# Substitutions in a minibinder against a glyoxalase-family protein

## The starting design

The starting design was a helical minibinder of 68 residues, modelled against a glyoxalase/fosfomycin resistance/dioxygenase domain-containing protein.

Target sequence: MSINAVAHLNFHGQAREALEFYRSVFDGKATLATYGDFGMPAGLPDAEKVVFGQVVADNGFRVMAYDVPGESIPVAQGASTTRRENGTTITEQPFFLSVRGETVDEVTEYWNRLAEGATVIEAFGPAPWAPAFGMLTDRFGVTWILDVAAGYSQS

Starting sequence: ESVVEELVEVLPGVSRETVEAFLRDAPATQRGAIMAVVRMLARSKDPDDRRMGRRAHRAFDRHRRENQ

The two are predicted to dock like this:
């Protein structure tokens, strides 16, 4: 039995920039189309916005995103609705994304790229239960956990 | 396959690869957003826009029926 789940991010004008950023972070390929590509007249405000977009990478990373049509809503760089208090994660959204890799060196590279312009919630480094763990809200307002498998997850 | 070729012919700026990715992967929300654009074209005062919108609408309808 084979099913797939993929995050679909809703932006309000920033989807192209976000997808190009994630492509560069995770060494992926971006496929994007605008409302104008699908026929919206060029003079309309939404014509240059992304109606369909995704990043797919050979390492297994995948994300989709689009721009909700209508007025653009800026996202403050590095803004986060997520924090940690006494070992507990507190968030205003009912989700965050988790990326797990097999080696510290590989995930460190993704972390360093993803952290550009981000708000760091937990600095990436060793943890009692994982070789490395970190949490951040990126410059587009998306919150991520990055960690490294402890070998125990290989069951 | 003829649906992909029709859409590529009718829609400005989309590649065959992008149309194929869209038809395969696009969630219902994005499909609805594009149908709203297509309907807007079909009601345009510009006859070329109306023709493009009607052709695209028929192609998307055919795709939906063939994949039910």
């Amino acid at each position: 039995m084979s099913i797939n789940a993929v995050a679909h991010l809703n932006f309000h004008g920033q989807a192209r920039e976000a997808l190009e950023f994630y492509r560069s972070v995770f060494d992926g390929k971006a496929t994007l189309a605008t409302y104008g590509d699908f026929g919206m007249p060029a003079g309309l405000p939404d014509a240059e916005k992304v109606v369909f977009g995704q990043v797919v990478a050979d390492n297994g990373f995948r994300v989709m995103a689009y721009d909700v049509p209508g007025e653009s809503i800026p996202v403050a760089q590095g803004a986060s609705t997520t924090r940690r208090e006494n070992g507990t994660t507190i968030t205003e959204q009912p989700f965050f994304l988790s990326v797990r890799g097999e080696t510290v060196d590989e995930v460190t590279e993704y972390w360093n790229r993803l952290a550009e312009g981000a708000t760091v919630i937990e600095a990436f480094g060793p943890a009692p239960w994982a070789p490395a763990f970190g949490m951040l809200t990126d410059r587009f307002g998306v919150t991520w956990i990055l960690d490294v498998a402890a070998g125990y997850s290989q069951s | 396959e003829s649906v992909v070729e029709e859409l590529v012919e009718v829609l400005p700026g989309v590649s065959r690869e992008t149309v194929e990715a869209f038809l395969r992967d696009a969630p219902a929300t994005q499909r609805g957003a594009i149908m709203a654009v297509v309907r807007m074209l079909a009601r345009s005062k510009d006859p070329d826009d109306r023709r493009m919108g009607r052709r695209a609408h028929r192609a998307f309808d055919r795709h939906r029926r063939e994949n039910q």

Binder helix 2 and the following loop lay across the target's strands, with A21, F22, D25 and A26 gathered around target F52. Helix 3 ran from target H8 and Y66 toward the target loop bearing G39, M40 and L44. Binder L11, V14, F22, I34 and F60 surrounded F38, which projected from a target helix.

All structures and changes in binding described here were computed, and none was measured. Each round was compared with the parent sequence, the best design up to that point, and only improvements were carried forward.

## Around target H8, F38 and F52

Round 1 introduced Q30Y in helix 3, where the glutamine hydrogen-bonded to target H8 and rested against Y66. With Q30Y, the binder was predicted to rank far below the parent sequence. No reliable pose emerged, possibly because a rigid ring could not fit against the strands.

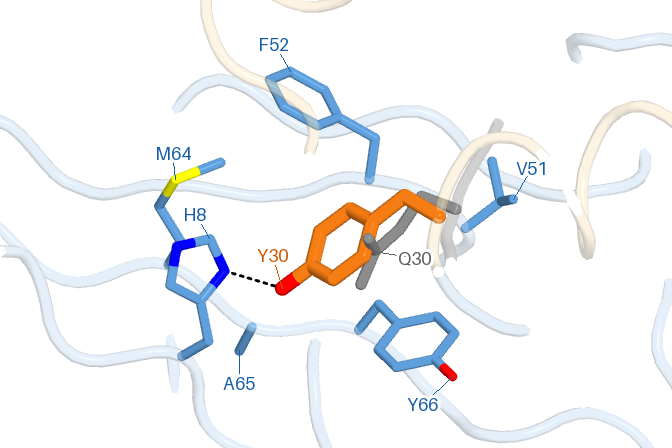
Q30Y near target H8, F52 and Y66, with the old side chain gray, the new one orange and target residues blue. The close-ups each come from a single predicted structure, whose polar contacts are dashed; the text follows the consensus of the predictions, so the two can differ.

In round 2, F60E replaced a helix 4 phenylalanine that contacted target F38. The mutant was expected to bind far less avidly than the parent sequence. Its placement was uncertain, but a charge probably suited neither the aromatic target residue nor the binder's own nonpolar packing.

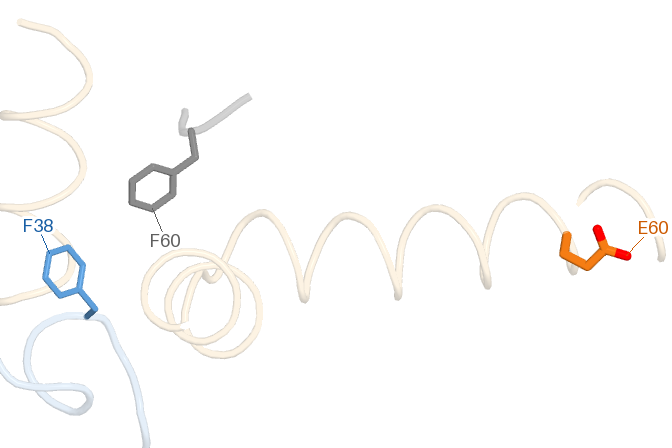
F60E beside target F38, with the variant laid onto the earlier design's pose.

Round 3 tested A26Y in the loop after helix 2, where the alanine methyl met target F52. The predicted hold on the target became far looser. The complex could not be modelled with confidence, and the site may have lacked room for tyrosine.

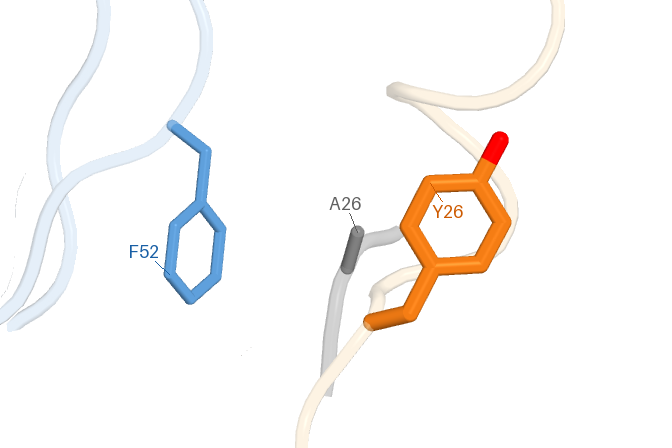
A26Y beside target F52.

Round 4 combined D25L+A26T. Both original residues touched target F52, and the aspartate also formed a hydrogen bond to target Q54 and a salt bridge with R62. The variant's computed rank fell far below that of the parent sequence, and no dependable pose was found. Lost polar pairing or crowding by threonine could have been responsible.

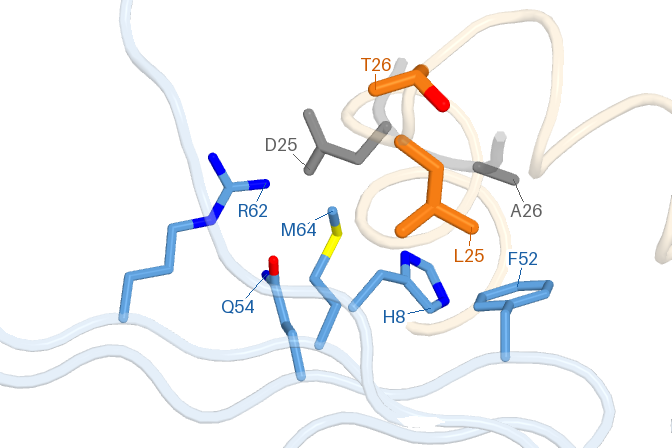
D25L+A26T near target F52, Q54 and R62.

Round 5 made L11F in the loop preceding helix 2, where leucine lay against target F38. The mutant was predicted to bind far more avidly and became the parent sequence. F11 met the same residue, plausibly adding favorable packing between aromatic rings. Elsewhere, binder A33 gained contact with target Y35, while binder F60 ceased to pack against F38.

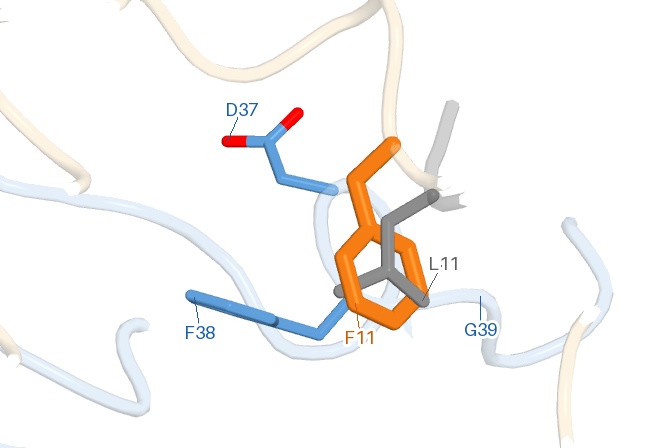
L11F beside target D37, F38 and G39.

In round 6, F22D replaced a helix 2 ring that rested on target F52. The modelled grip was far looser, and the binding geometry was unresolved. A short, charged side chain presumably could not replace the nonpolar surface beside the target's phenylalanines.

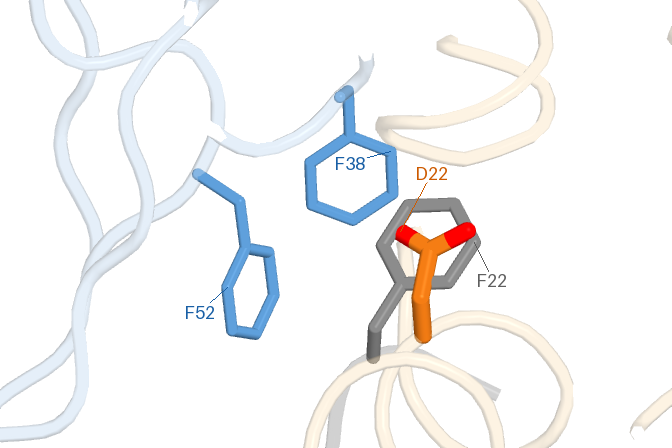
F22D with target F38 and F52.

## Helix 3 and the flanks of target F38

Round 7 introduced L41V in helix 3, at a contact with target G39. With L41V, the binder was predicted to rank alongside the parent sequence, which was retained. Valine still reached G39, suggesting that this contact did not need leucine's length.

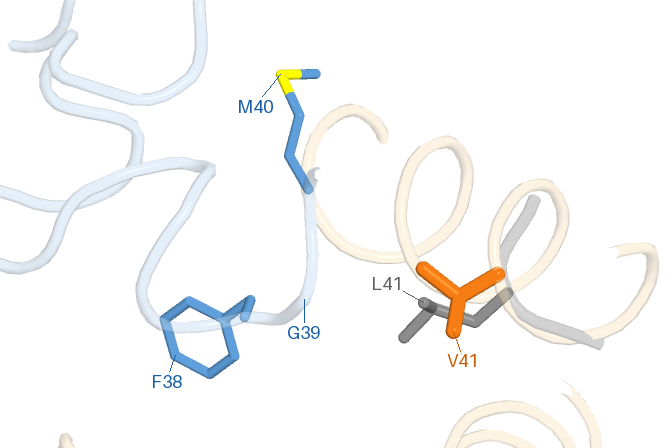
L41V near target F38, G39 and M40.

Round 8 paired Q30W+M40L in helix 3. Q30 hydrogen-bonded to target H8 and touched V51, F52 and Y66, while binder M40 met target M40 and L44. The mutant was expected to bind far less avidly than the parent sequence. It could not be placed reliably. The resemblance to Q30Y suggested crowding by the ring, although a cost from M40L could not be excluded.

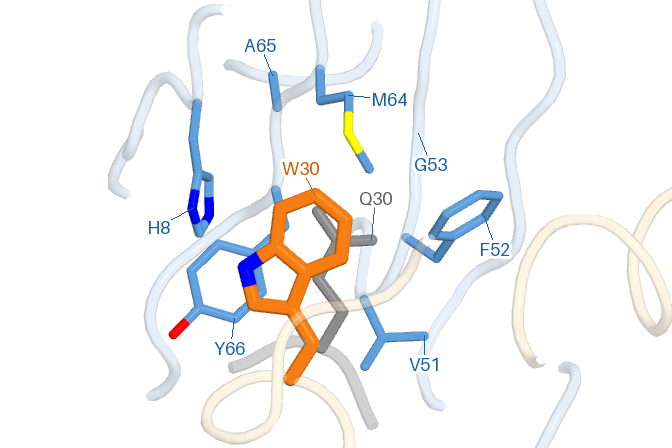
Q30W among target H8, V51, F52 and Y66.

In round 9, V14L lengthened a loop residue that contacted target D37. The predicted hold tightened, and the substitution joined L11F in the parent sequence. Leucine kept the D37 contact and also reached target F38, probably enclosing that ring more fully.

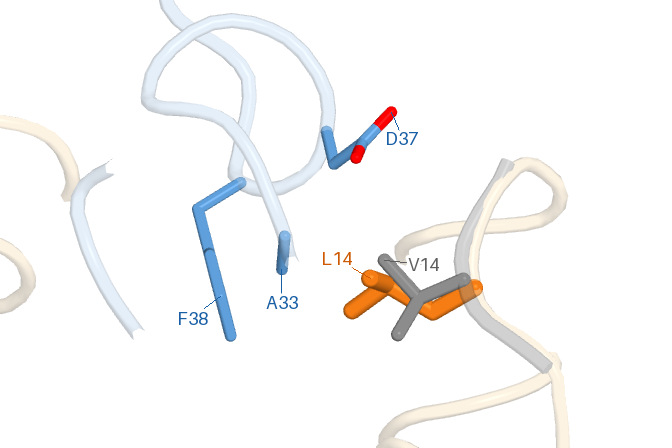
V14L near target A33, D37 and F38.

Round 10 tested I34F in helix 3, where isoleucine sat against target F38 and V51. With I34F, the binder's computed rank was far below that of the parent sequence. Phenylalanine kept F38 but lost V51. Binder V37 exchanged target G39 for Y35, and binder M40 lost target P41, suggesting that the larger side chain displaced the helix.

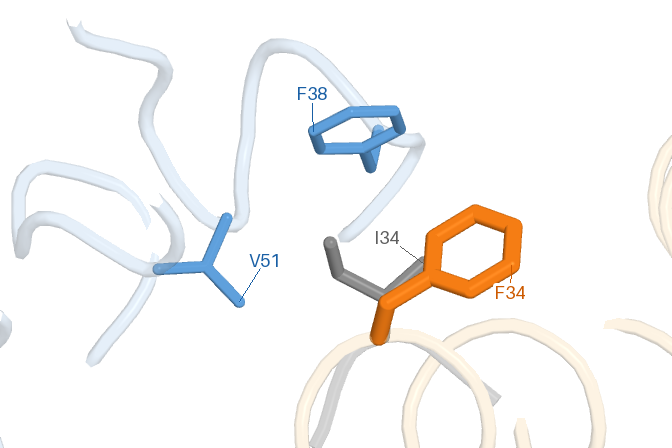
I34F with target F38 and V51.

## The face against the target's strands

Round 11 made A26L at the loop alanine resting on target F52. The mutant was predicted to bind far less avidly than the parent sequence. Leucine still touched F52, but binder Q30 no longer did. Together with the tyrosine and threonine variants, this suggested a space suited to a very small side chain.

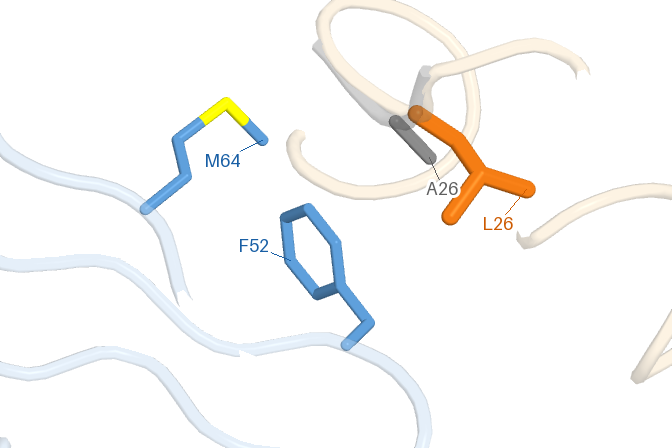
A26L near target F52 and M64.

In round 12, D25G removed the helix 2 carboxylate that paired with target Q54 and R62. The modelled hold loosened. Glycine made neither interaction and only grazed target M64. The lost polar contacts were a likely cause, perhaps compounded by glycine's poor support of a helix.

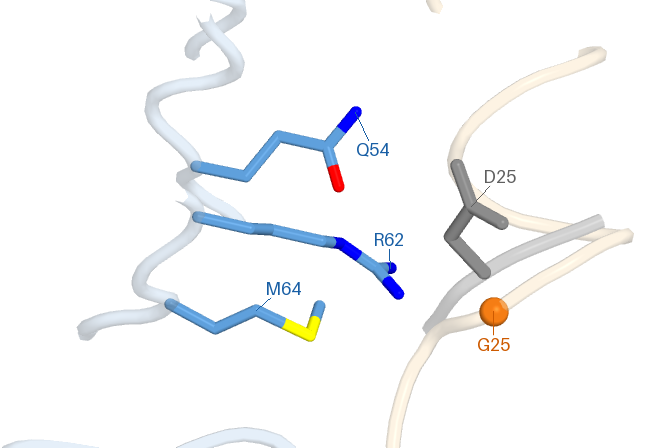
D25G near target Q54, R62 and M64.

Round 13 introduced P27G at a loop proline lying against target H8 and M64. The variant was predicted to rank level with the parent sequence and was not kept. Glycine scarcely reached H8, and binder Q30 lost target F52, but binder T29 gained target Y66, which may have offset those losses.

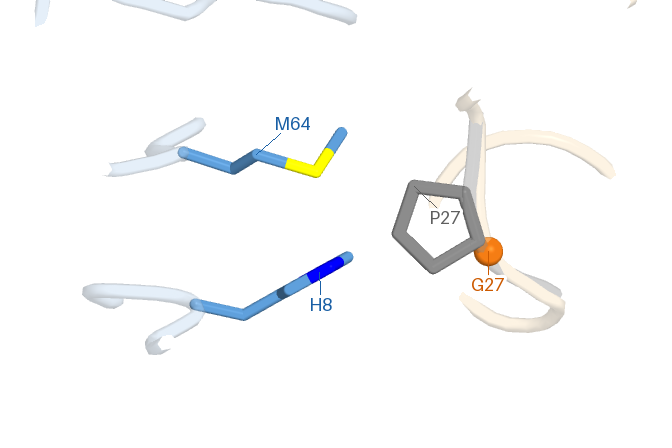
P27G beside target H8 and M64.

Round 14 tested I34W at the isoleucine contacting target F38 and V51. The mutant was expected to bind far less avidly than the parent sequence. Tryptophan only brushed V51, and binder Q30 lost both its hydrogen bond to target H8 and its contact with F52. Binder V37 gained target Y35 and F38, consistent with a bulky ring shifting helix 3.

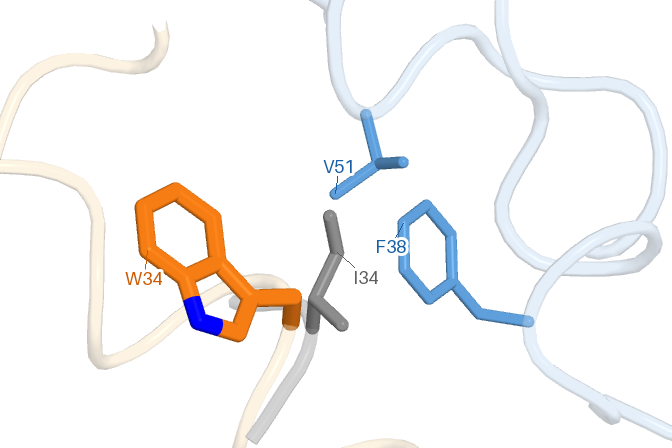
I34W with target F38 and V51.

Round 15 combined Q30M+I34V. The glutamine hydrogen-bonded to target H8 and touched F52 and Y66, while the isoleucine met target F38 and V51. The predicted hold became tighter, and both substitutions entered the parent sequence. M30 lay across target H8, V51, F52, M64, A65 and Y66, and V34 preserved the isoleucine's contacts. Binder T29 took over hydrogen bonding to H8, although binder D25 lost its salt bridge to target R62 and binder M40 lost target P41. Flexible methionine may have followed a surface that rigid rings could not, but neither substitution was tested alone.

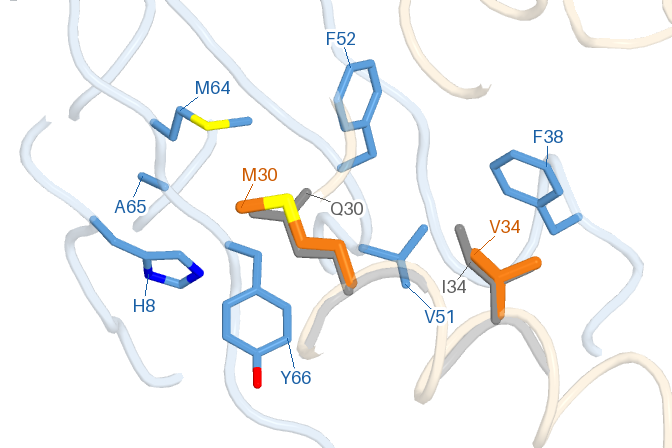
Q30M+I34V among target H8, F38, V51, F52, M64 and Y66.

## The target helix and its adjoining loop

Round 16 made V37F in helix 3, where valine contacted target G39 and M40. With V37F, the binder was predicted to rank far below the parent sequence. The ring added target F38, and the salt bridge from binder D25 to target R62 returned. However, binder M40 lost target M40 and L44, and binder L41 lost G39, suggesting that the added bulk lifted this end of the helix.

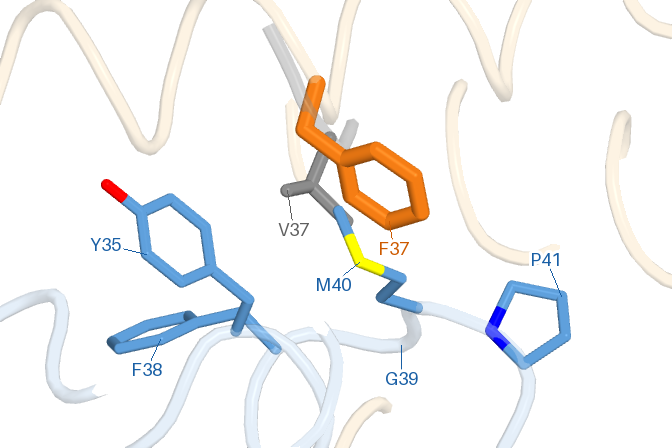
V37F near target Y35, F38, G39 and M40.

In round 17, F60I replaced the helix 4 phenylalanine, by then only marginally in contact with target F38. The mutant was expected to bind less avidly than the parent sequence. Isoleucine made no consistent target contact. Binder T29 lost its hydrogen bond to target H8 and binder M30 lost V51, while binder D25 and M40 regained target R62 and P41, respectively. Taken with F60E, these distant changes suggested that F60 supported the binder's fold.

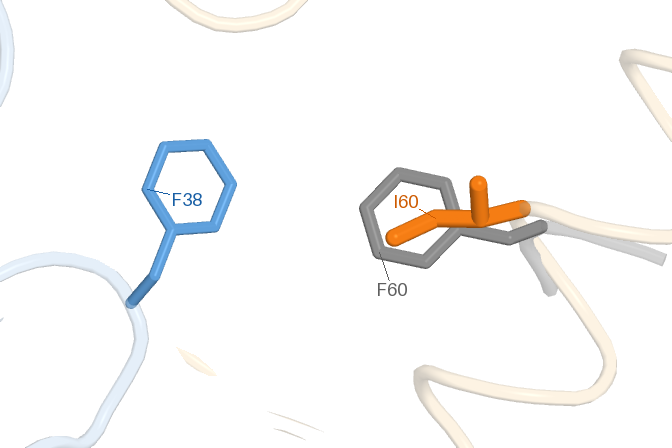
F60I near target F38.

Round 18 introduced G13H at a loop glycine that only skimmed target D37. The predicted hold was neither tighter nor looser, and the parent sequence was retained. Histidine made equally little contact, although binder D25 regained its salt bridge to target R62. The position probably lay too near the edge of the interface to matter much.

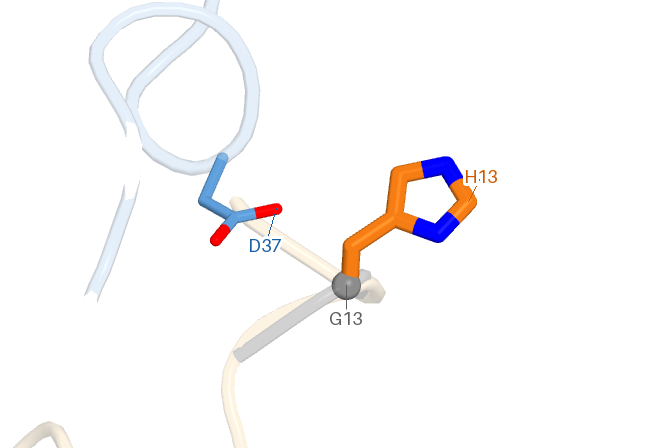
G13H beside target D37.

## The complete interface

The best design carried L11F+V14L+Q30M+I34V. It was predicted to bind far better than the starting design, and its interface was modelled with confidence.

Final sequence: ESVVEELVEVFPGLSRETVEAFLRDAPATMRGAVMAVVRMLARSKDPDDRRMGRRAHRAFDRHRRENQ

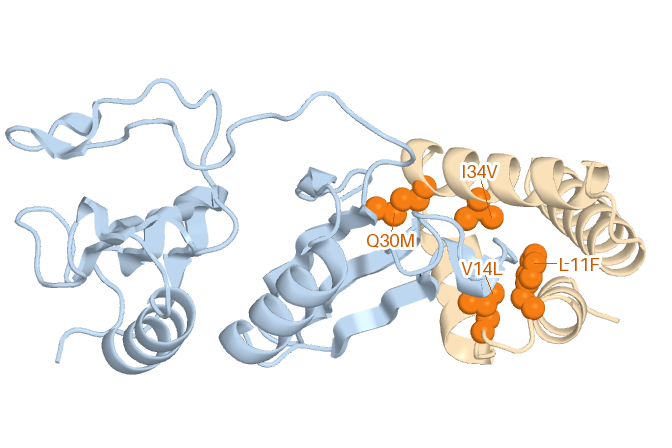
The final complex, with the target pale blue, the binder pale orange and side chains differing from the start shown as orange spheres.

The predictions favored a close nonpolar enclosure of target F38, with phenylalanine at binder positions 11 and 22 and leucine at 14. Against the strands around target F52, they favored alanine at binder position 26 and flexible methionine at 30 paired with compact valine at 34. Polar contacts bordered this packing, from binder D25 to target Q54 and from binder T29 to target H8. Phenylalanine was preferred at binder position 60 even when it made little direct contact, whereas positions 13, 27 and 41 each tolerated the substitution tried.

The predictions disfavored acidic residues at binder positions 22 and 60, removal of the side chain at 25, larger residues at 26, and aromatic rings at 30, 34 and 37. Added bulk was favored in the loop beside target F38, while the face of helix 3 was best served by compact or flexible nonpolar side chains.